# Recognizing a helical patch on a bacterial PIN domain protein

The surface covered in this study lies toward the C terminus of a bacterial PIN domain-containing protein, where two helical stretches and a short loop come together. A 64-residue minibinder rests against it through its second and third helices.

Target sequence: MKHSPFTAIYDANVLYPAPLRDFLMNLALTGIYRARWSASIHDEWKRNLLLNRPDLTPEHLDRTSSLMDAAVPDALVTDYDSLVEGLDLPDRDDRHVLAAAIKCNASVIVTFNLKDFSKAVLGAFDIEPLHPDDFIADLWDLDKAAVLEAAQRQRISLKNPPHSVQQYLDRLLQQKLPETVKLLSAFKFLL

Starting binder: GPATFEEIRRWFSREFSRLFGNVSPEDNSFEGRQARGYVLWQLFKERYGADLSLFLLLWDEFSQ

A model of the two together, with the target as the first chain:
Amino acid sequence: MKHSPFTAIYDANVLYPAPLRDFLMNLALTGIYRARWSASIHDEWKRNLLLNRPDLTPEHLDRTSSLMDAAVPDALVTDYDSLVEGLDLPDRDDRHVLAAAIKCNASVIVTFNLKDFSKAVLGAFDIEPLHPDDFIADLWDLDKAAVLEAAQRQRISLKNPPHSVQQYLDRLLQQKLPETVKLLSAFKFLL
Amino acid sequence: GPATFEEIRRWFSREFSRLFGNVSPEDNSFEGRQARGYVLWQLFKERYGADLSLFLLLWDEFSQ
Repeated sequence: MKHSPFTAIYDANVLYPAPLRDFLMNLALTGIYRARWSASIHDEWKRNLLLNRPDLTPEHLDRTSSLMDAAVPDALVTDYDSLVEGLDLPDRDDRHVLAAAIKCNASVIVTFNLKDFSKAVLGAFDIEPLHPDDFIADLWDLDKAAVLEAAQRQRISLKNPPHSVQQYLDRLLQQKLPETVKLLSAFKFLL
Repeated sequence: GPATFEEIRRWFSREFSRLFGNVSPEDNSFEGRQARGYVLWQLFKERYGADLSLFLLLWDEFSQ
């Protein structure tokens, strides 16, 4: 492909909550941007889930990350370790995310952690940190049909239990996506 | 053969006018507009398939 959509890397903290992770995966499958992540990002969100959810097992989480990698075959960024030691962030444990973003030429890091990924530091690499709600709102401005399709695909996939449109929107609101919910709410009949 | 864009647009215009024209103020609530939007989307899907991008292109034109 001679002209590519932009590239966004997912920080571990946006992959930690299952409803947000699933929405971001459905968004990636629309093809309006290139989604990226790494083994280190997978390890971080899976480790944090195991600490907070003793009912979950490594085997279930490994199956989840394997399905993510299979769904977006080009997403997995490798060979960034050598970049990590040269990077400076307030939390040194977040450097691997920035390293992966540089390696894959990402223009966006999707993250709740805007304080650690300061615009001053990321600007040196032409990378913008975005809260997931702002990221999805930007995608809406780009192609609202794609965002609506991702939302519909996610809602329809929920089987235990099935969700009404309002139950689904309430679930997204719980994921700190108020602008996304506002945008989707105008088009409930399409969900 | 397959419907042209102009044929689809003309159909959409007629159905939009039928569903959203002459609506009393008491029936023009948010919920009422959603219900009519749902009907239009189902009619569009039945006739032209689930092409959400095309539907929204036309929806944006006529819902101004």

All structures here are computed rather than measured, so every effect on binding is a prediction. Each trial is compared with the current lead, initially the starting binder.

## 1. Q34M+L56I

As a result of Q34M+L56I, predicted affinity for the target falls. In binder helix 2, Gln34 hydrogen-bonds to the backbone of target Ala186, Lys188 and Phe189. Methionine lacks the necessary amide and only packs against Phe189.

In helix 3, Leu56 contacts target Lys144, Ala145, Leu148, Phe187 and Leu190, and the differently branched isoleucine keeps all but Phe187. Either loss could matter, and the pair is set aside.

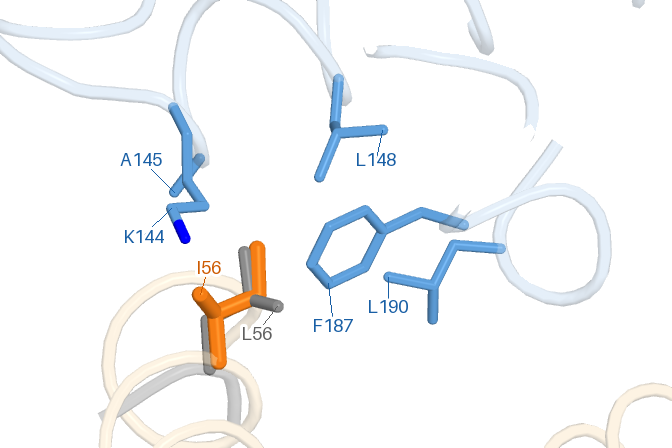
L56I beside target Lys144, Ala145, Leu148, Phe187 and Leu190, with the old side chain gray, the new one orange and target residues blue. Each close-up shows one of several predicted models, with close polar atoms joined by dashes; a bond that most other predictions lack is treated as absent in the text.

## 2. L52Q

The L52Q mutant shows greatly diminished predicted binding. Binder Leu52, in helix 3, lies against target Ala145 and Leu190, whereas the glutamine variant cannot be placed on the target with confidence. Those nonpolar side chains offer an amide no hydrogen bonds to replace the ones it makes with water, a likely reason for the loss.

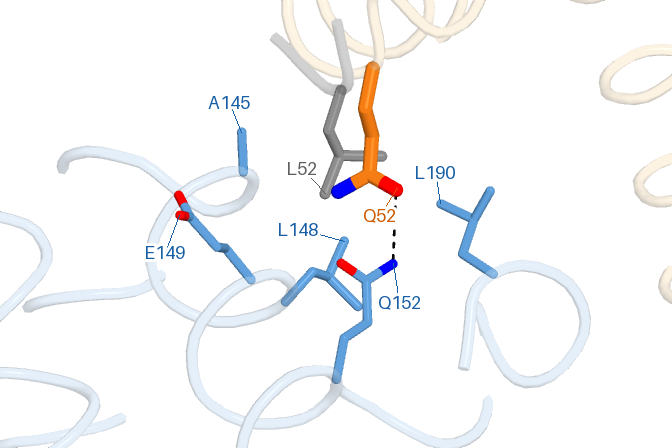
L52Q with target Ala145, Leu148, Glu149, Gln152 and Leu190.

## 3. Q34E+G37N

After Q34E+G37N, the modelled interface is plausibly far less stable, and no reliable binding arrangement emerges. Glutamate has the shape of binder Gln34 but normally cannot donate hydrogen bonds to backbone carbonyls. Binder Gly37, also in helix 2, only grazes target Phe189, and asparagine may crowd that ring. The two effects cannot be separated.

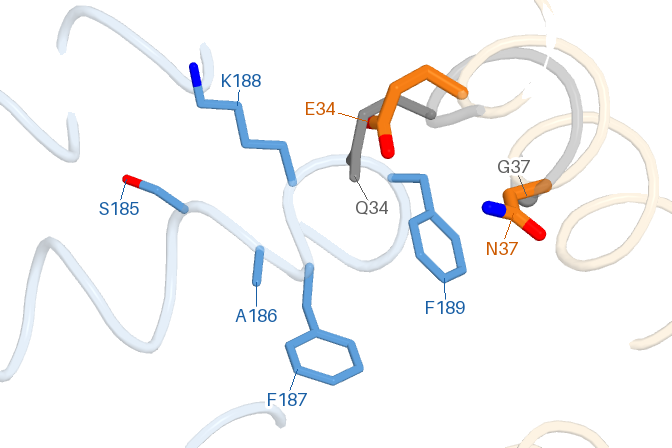
Q34E+G37N beside the target segment from Ser185 to Phe189.

## 4. W59Y

The effect of W59Y is predicted to be favorable for binding. Binder Trp59, in helix 3, packs against target Phe187 and Phe189, and tyrosine keeps both partners. The smaller ring may fit them more comfortably, although the contacts alone do not explain the gain. This variant becomes the current lead.

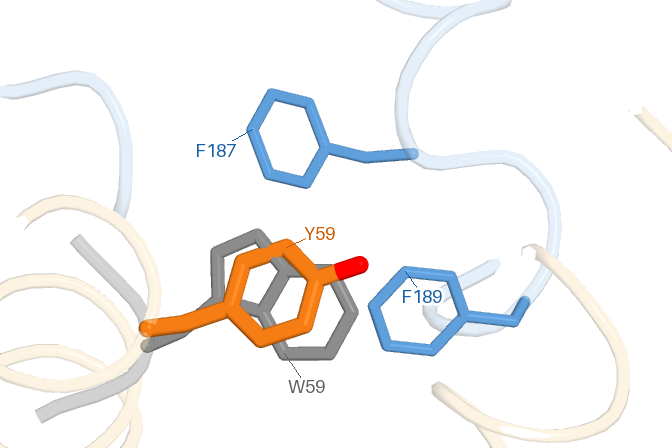
W59Y with target Phe187 and Phe189.

## 5. S53M

S53M in the binder is expected to weaken binding. Ser53, in helix 3, makes only glancing contact with target Asp143 and Ala145, and methionine does no more. The longer, nonpolar side chain finds no new packing, but why it fares worse is unclear. Serine stays.

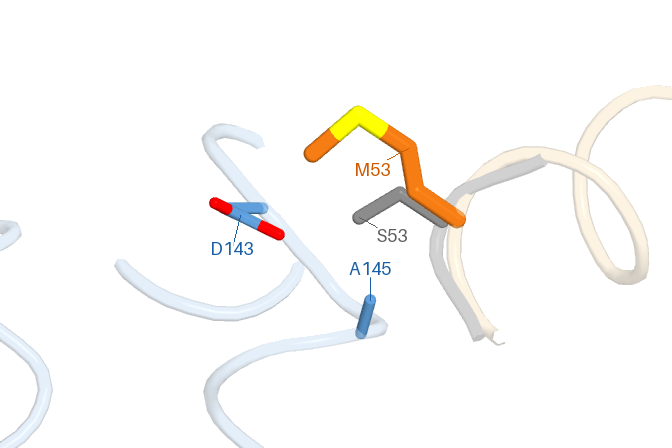
S53M with target Asp143 and Ala145.

## 6. L52F

With L52F, some predicted affinity is lost. Binder Leu52 contacts target Ala145 and Leu190. Phenylalanine keeps Leu190 but gives up Ala145, reaching instead to Leu148, Glu149 and Gln152, while binder Phe55 and Leu56 gain contact with Leu190.

More contacts therefore need not mean a better fit. The ring may be too large for the leucine's seat, and it lies partly against polar residues. Leucine is retained.

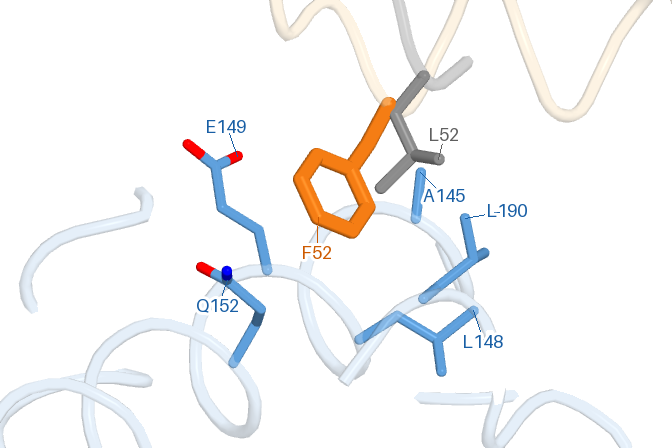
L52F among target Ala145, Leu148, Glu149, Gln152 and Leu190.

## 7. F55H

In the F55H mutant, predicted binding is sharply diminished. Binder Phe55, in helix 3, packs against target Phe189, but with histidine the position of the binder becomes uncertain. Although aromatic, histidine is smaller and more polar, and probably covers this hydrophobic surface poorly. Phenylalanine is kept.

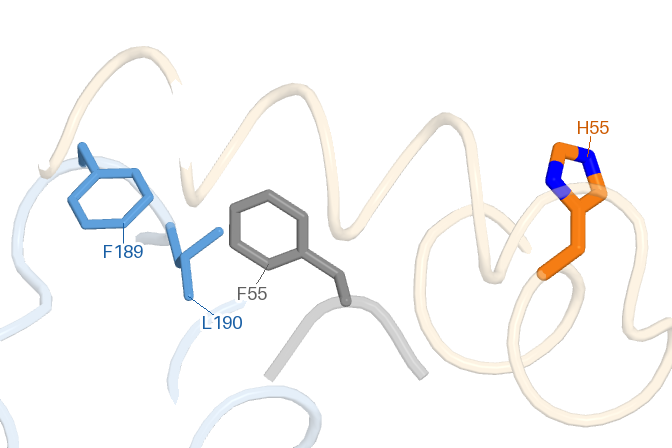
F55H, laid onto the earlier design's pose, with target Phe189 and Leu190.

## 8. Y59V

Y59V leaves a modelled interface that is plausibly much less stable. Binder Tyr59 meets both target Phe187 and Phe189, while valine makes no lasting contact with the target. Binder Tyr38 now packs on Phe189, which evidently does not compensate. Since tryptophan and tyrosine both reach the two rings, valine appears too short, and Tyr59 stays.

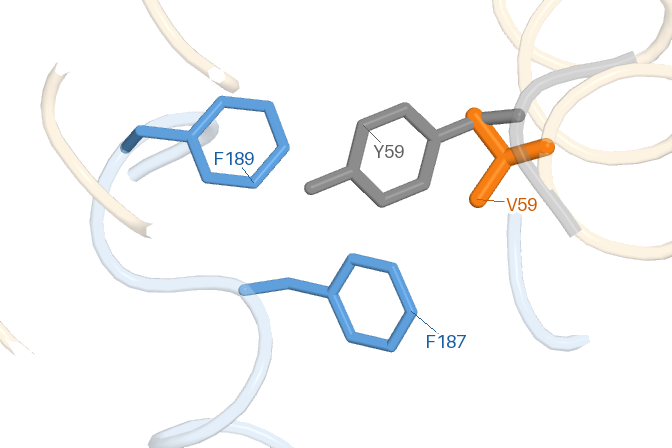
Y59V beside target Phe187 and Phe189.

## 9. G37M

The predicted effect of G37M is strongly unfavorable for binding. Binder Gly37 just brushes target Phe189, and the methionine variant yields no dependable model of the complex. Glycine may matter for the room it leaves, letting helix 2 approach the ring closely. That reading also fits the asparagine in trial 3, and glycine is retained.

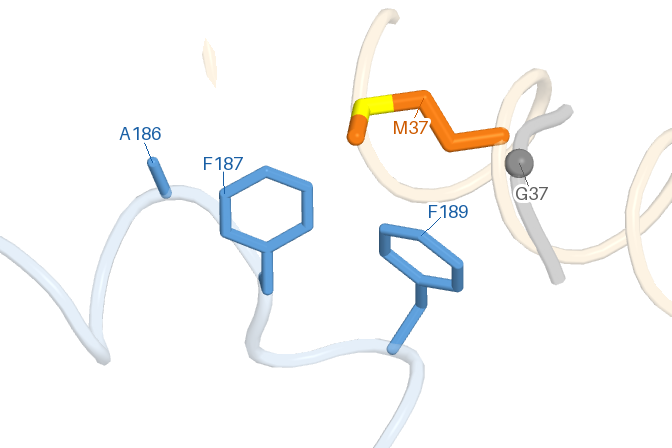
G37M with target Ala186, Phe187 and Phe189.

## 10. Y38W+L56Q

Y38W+L56Q is predicted to weaken binding greatly, and the binder has no trustworthy placement. Binder Tyr38, in helix 2, has only marginal contact with target Phe189, whereas binder Leu56 nestles among Lys144, Ala145, Leu148 and Phe187. An amide in that largely nonpolar site is a plausible liability, but the bulkier tryptophan could also contribute. Neither is carried forward.

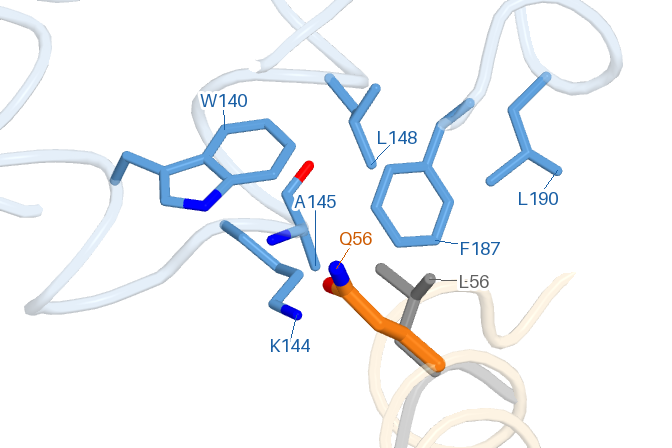
L56Q, laid onto the earlier design's pose, with target Trp140, Lys144, Ala145, Leu148, Phe187 and Leu190.

## 11. L52D

As a result of L52D, much of the predicted affinity is lost, and the complex cannot be modelled with confidence. Aspartate would bring a charge to the place where binder Leu52 covers target Ala145 and Leu190, close to the like-charged Glu149. Together, the variants at this position suggest that hydrophobicity matters most and shape next. Leucine again stays.

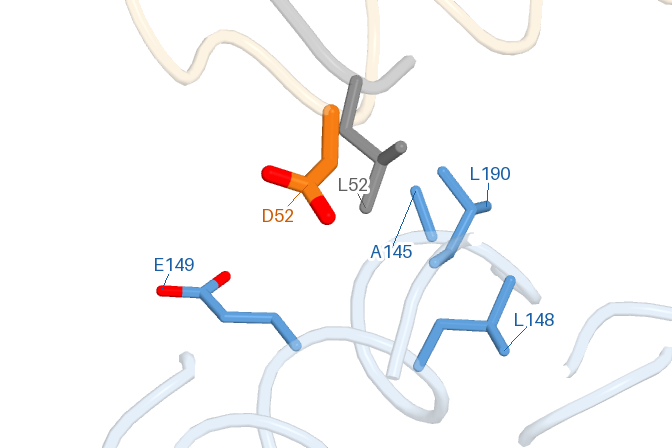
L52D with target Ala145, Leu148, Glu149 and Leu190.

## 12. F30D+Y38K

The F30D+Y38K mutant shows enhanced predicted binding. In binder helix 2, Phe30 packs against target Lys188, and aspartate replaces that contact with a salt bridge. Lys38, like the tyrosine before it, scarcely reaches target Phe189. Binder Gln34 also gains a hydrogen bond to the backbone of target Ser185 and packing against Lys188.

Charge pairing is an attractive explanation, but neither substitution is tested alone. Both join Tyr59 in the current lead.

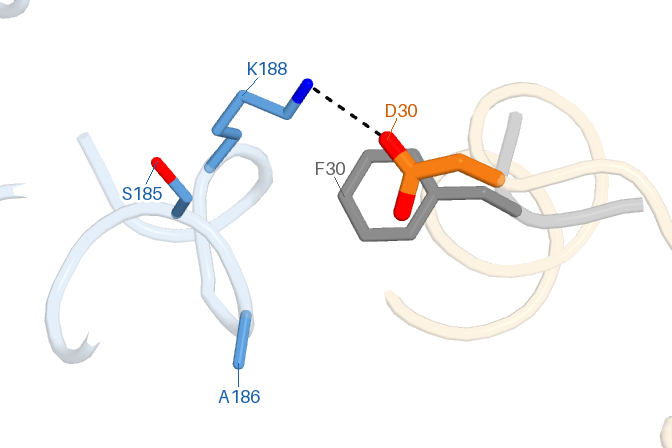
F30D with target Ser185, Ala186 and Lys188.

## 13. W41R

After W41R, the modelled interface is plausibly less stable. Binder Trp41, in helix 2, packs against target Phe189 and Leu190, as does arginine. With the partners unchanged, the cost may come from trading a broad, rigid ring for a flexible, charged chain on a nonpolar surface. Tryptophan is kept.

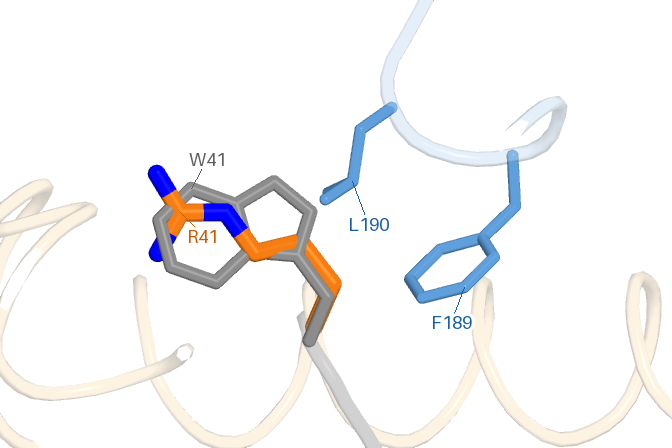
W41R with target Phe189 and Leu190.

## 14. F55Y+Y59W

F55Y+Y59W is predicted to be strongly unfavorable for binding. Binder Tyr55 still packs on target Phe189, and Trp59 on Phe187 and Phe189, so the contacts offer little explanation. Restoring tryptophan reverses the substitution favored in trial 4, and the added hydroxyl at position 55 may be awkward to bury. Their shares of the loss are unknown, and the current lead is unchanged.

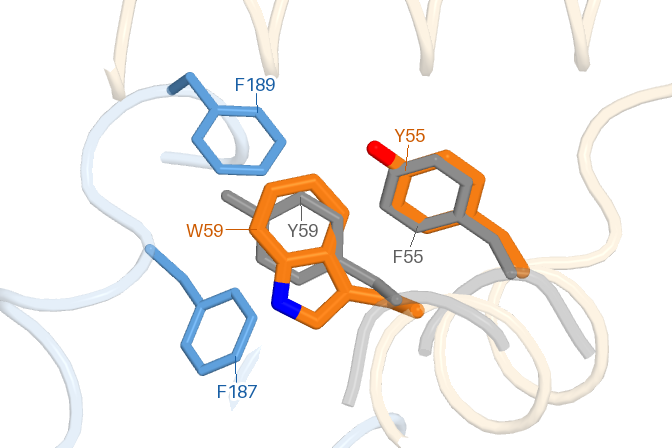
F55Y+Y59W with target Phe187 and Phe189.

## 15. Q34E+L56F

Q34E+L56F in the binder is expected to weaken binding severely, leaving no convincing bound arrangement. Binder Gln34 now hydrogen-bonds to the backbone of target Ser185, Ala186, Lys188 and Phe189, a network that glutamate is unlikely to sustain. Phenylalanine may also overfill the site of binder Leu56 among target Lys144, Ala145, Leu148 and Phe187. Neither substitution is isolated, and neither is adopted.

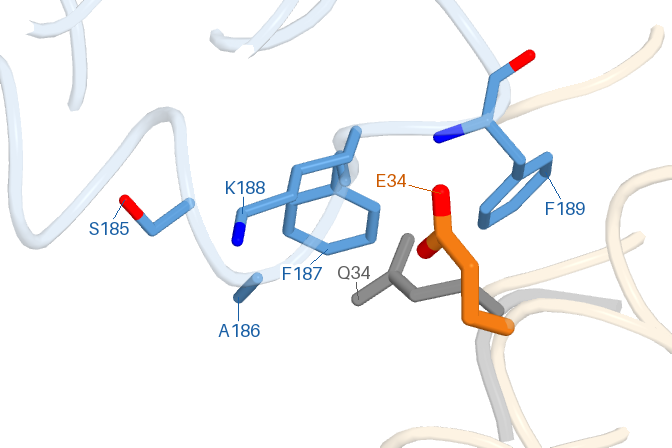
Q34E beside the target segment from Ser185 to Phe189.

## The resulting design

The best design overall comes from trial 12 and carries F30D+Y38K+W59Y. It is predicted to bind far better than the starting binder, and its interface is modelled with confidence.

Final binder: GPATFEEIRRWFSREFSRLFGNVSPEDNSDEGRQARGKVLWQLFKERYGADLSLFLLLYDEFSQ

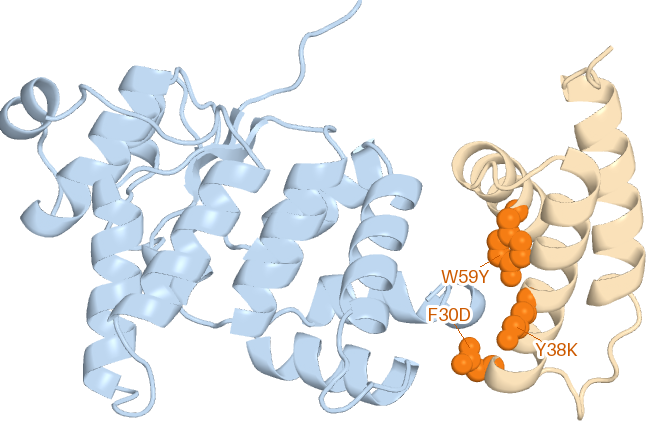
The whole final complex, with the target pale blue, the binder pale orange and side chains that differ from the start as orange spheres.

## What the target asks of a binder

The predictions favor a closely fitted hydrophobic center. Binder Trp41, Phe55 and Tyr59 gather around target Phe189, with Trp41 also reaching Leu190 and Tyr59 reaching Phe187. Position 59 appears to need an aromatic ring, preferably tyrosine, while Gly37 probably supplies clearance. Binder Leu52 and Leu56 extend the nonpolar contact over target Ala145 and its neighbors.

Around this center, the favored design has matched polar groups: binder Gln34 bonds to the target backbone, and Asp30 and Asp60 pair with target Lys188 and Lys144, respectively. The evidence here is less direct, since positions 30, 34, 38 and 56 change only in pairs and Asp60 is never varied.

The predictions argue against polar or charged replacements at binder positions 41, 52 and 55, a short side chain at 59, and added bulk at 37, 52 or 53.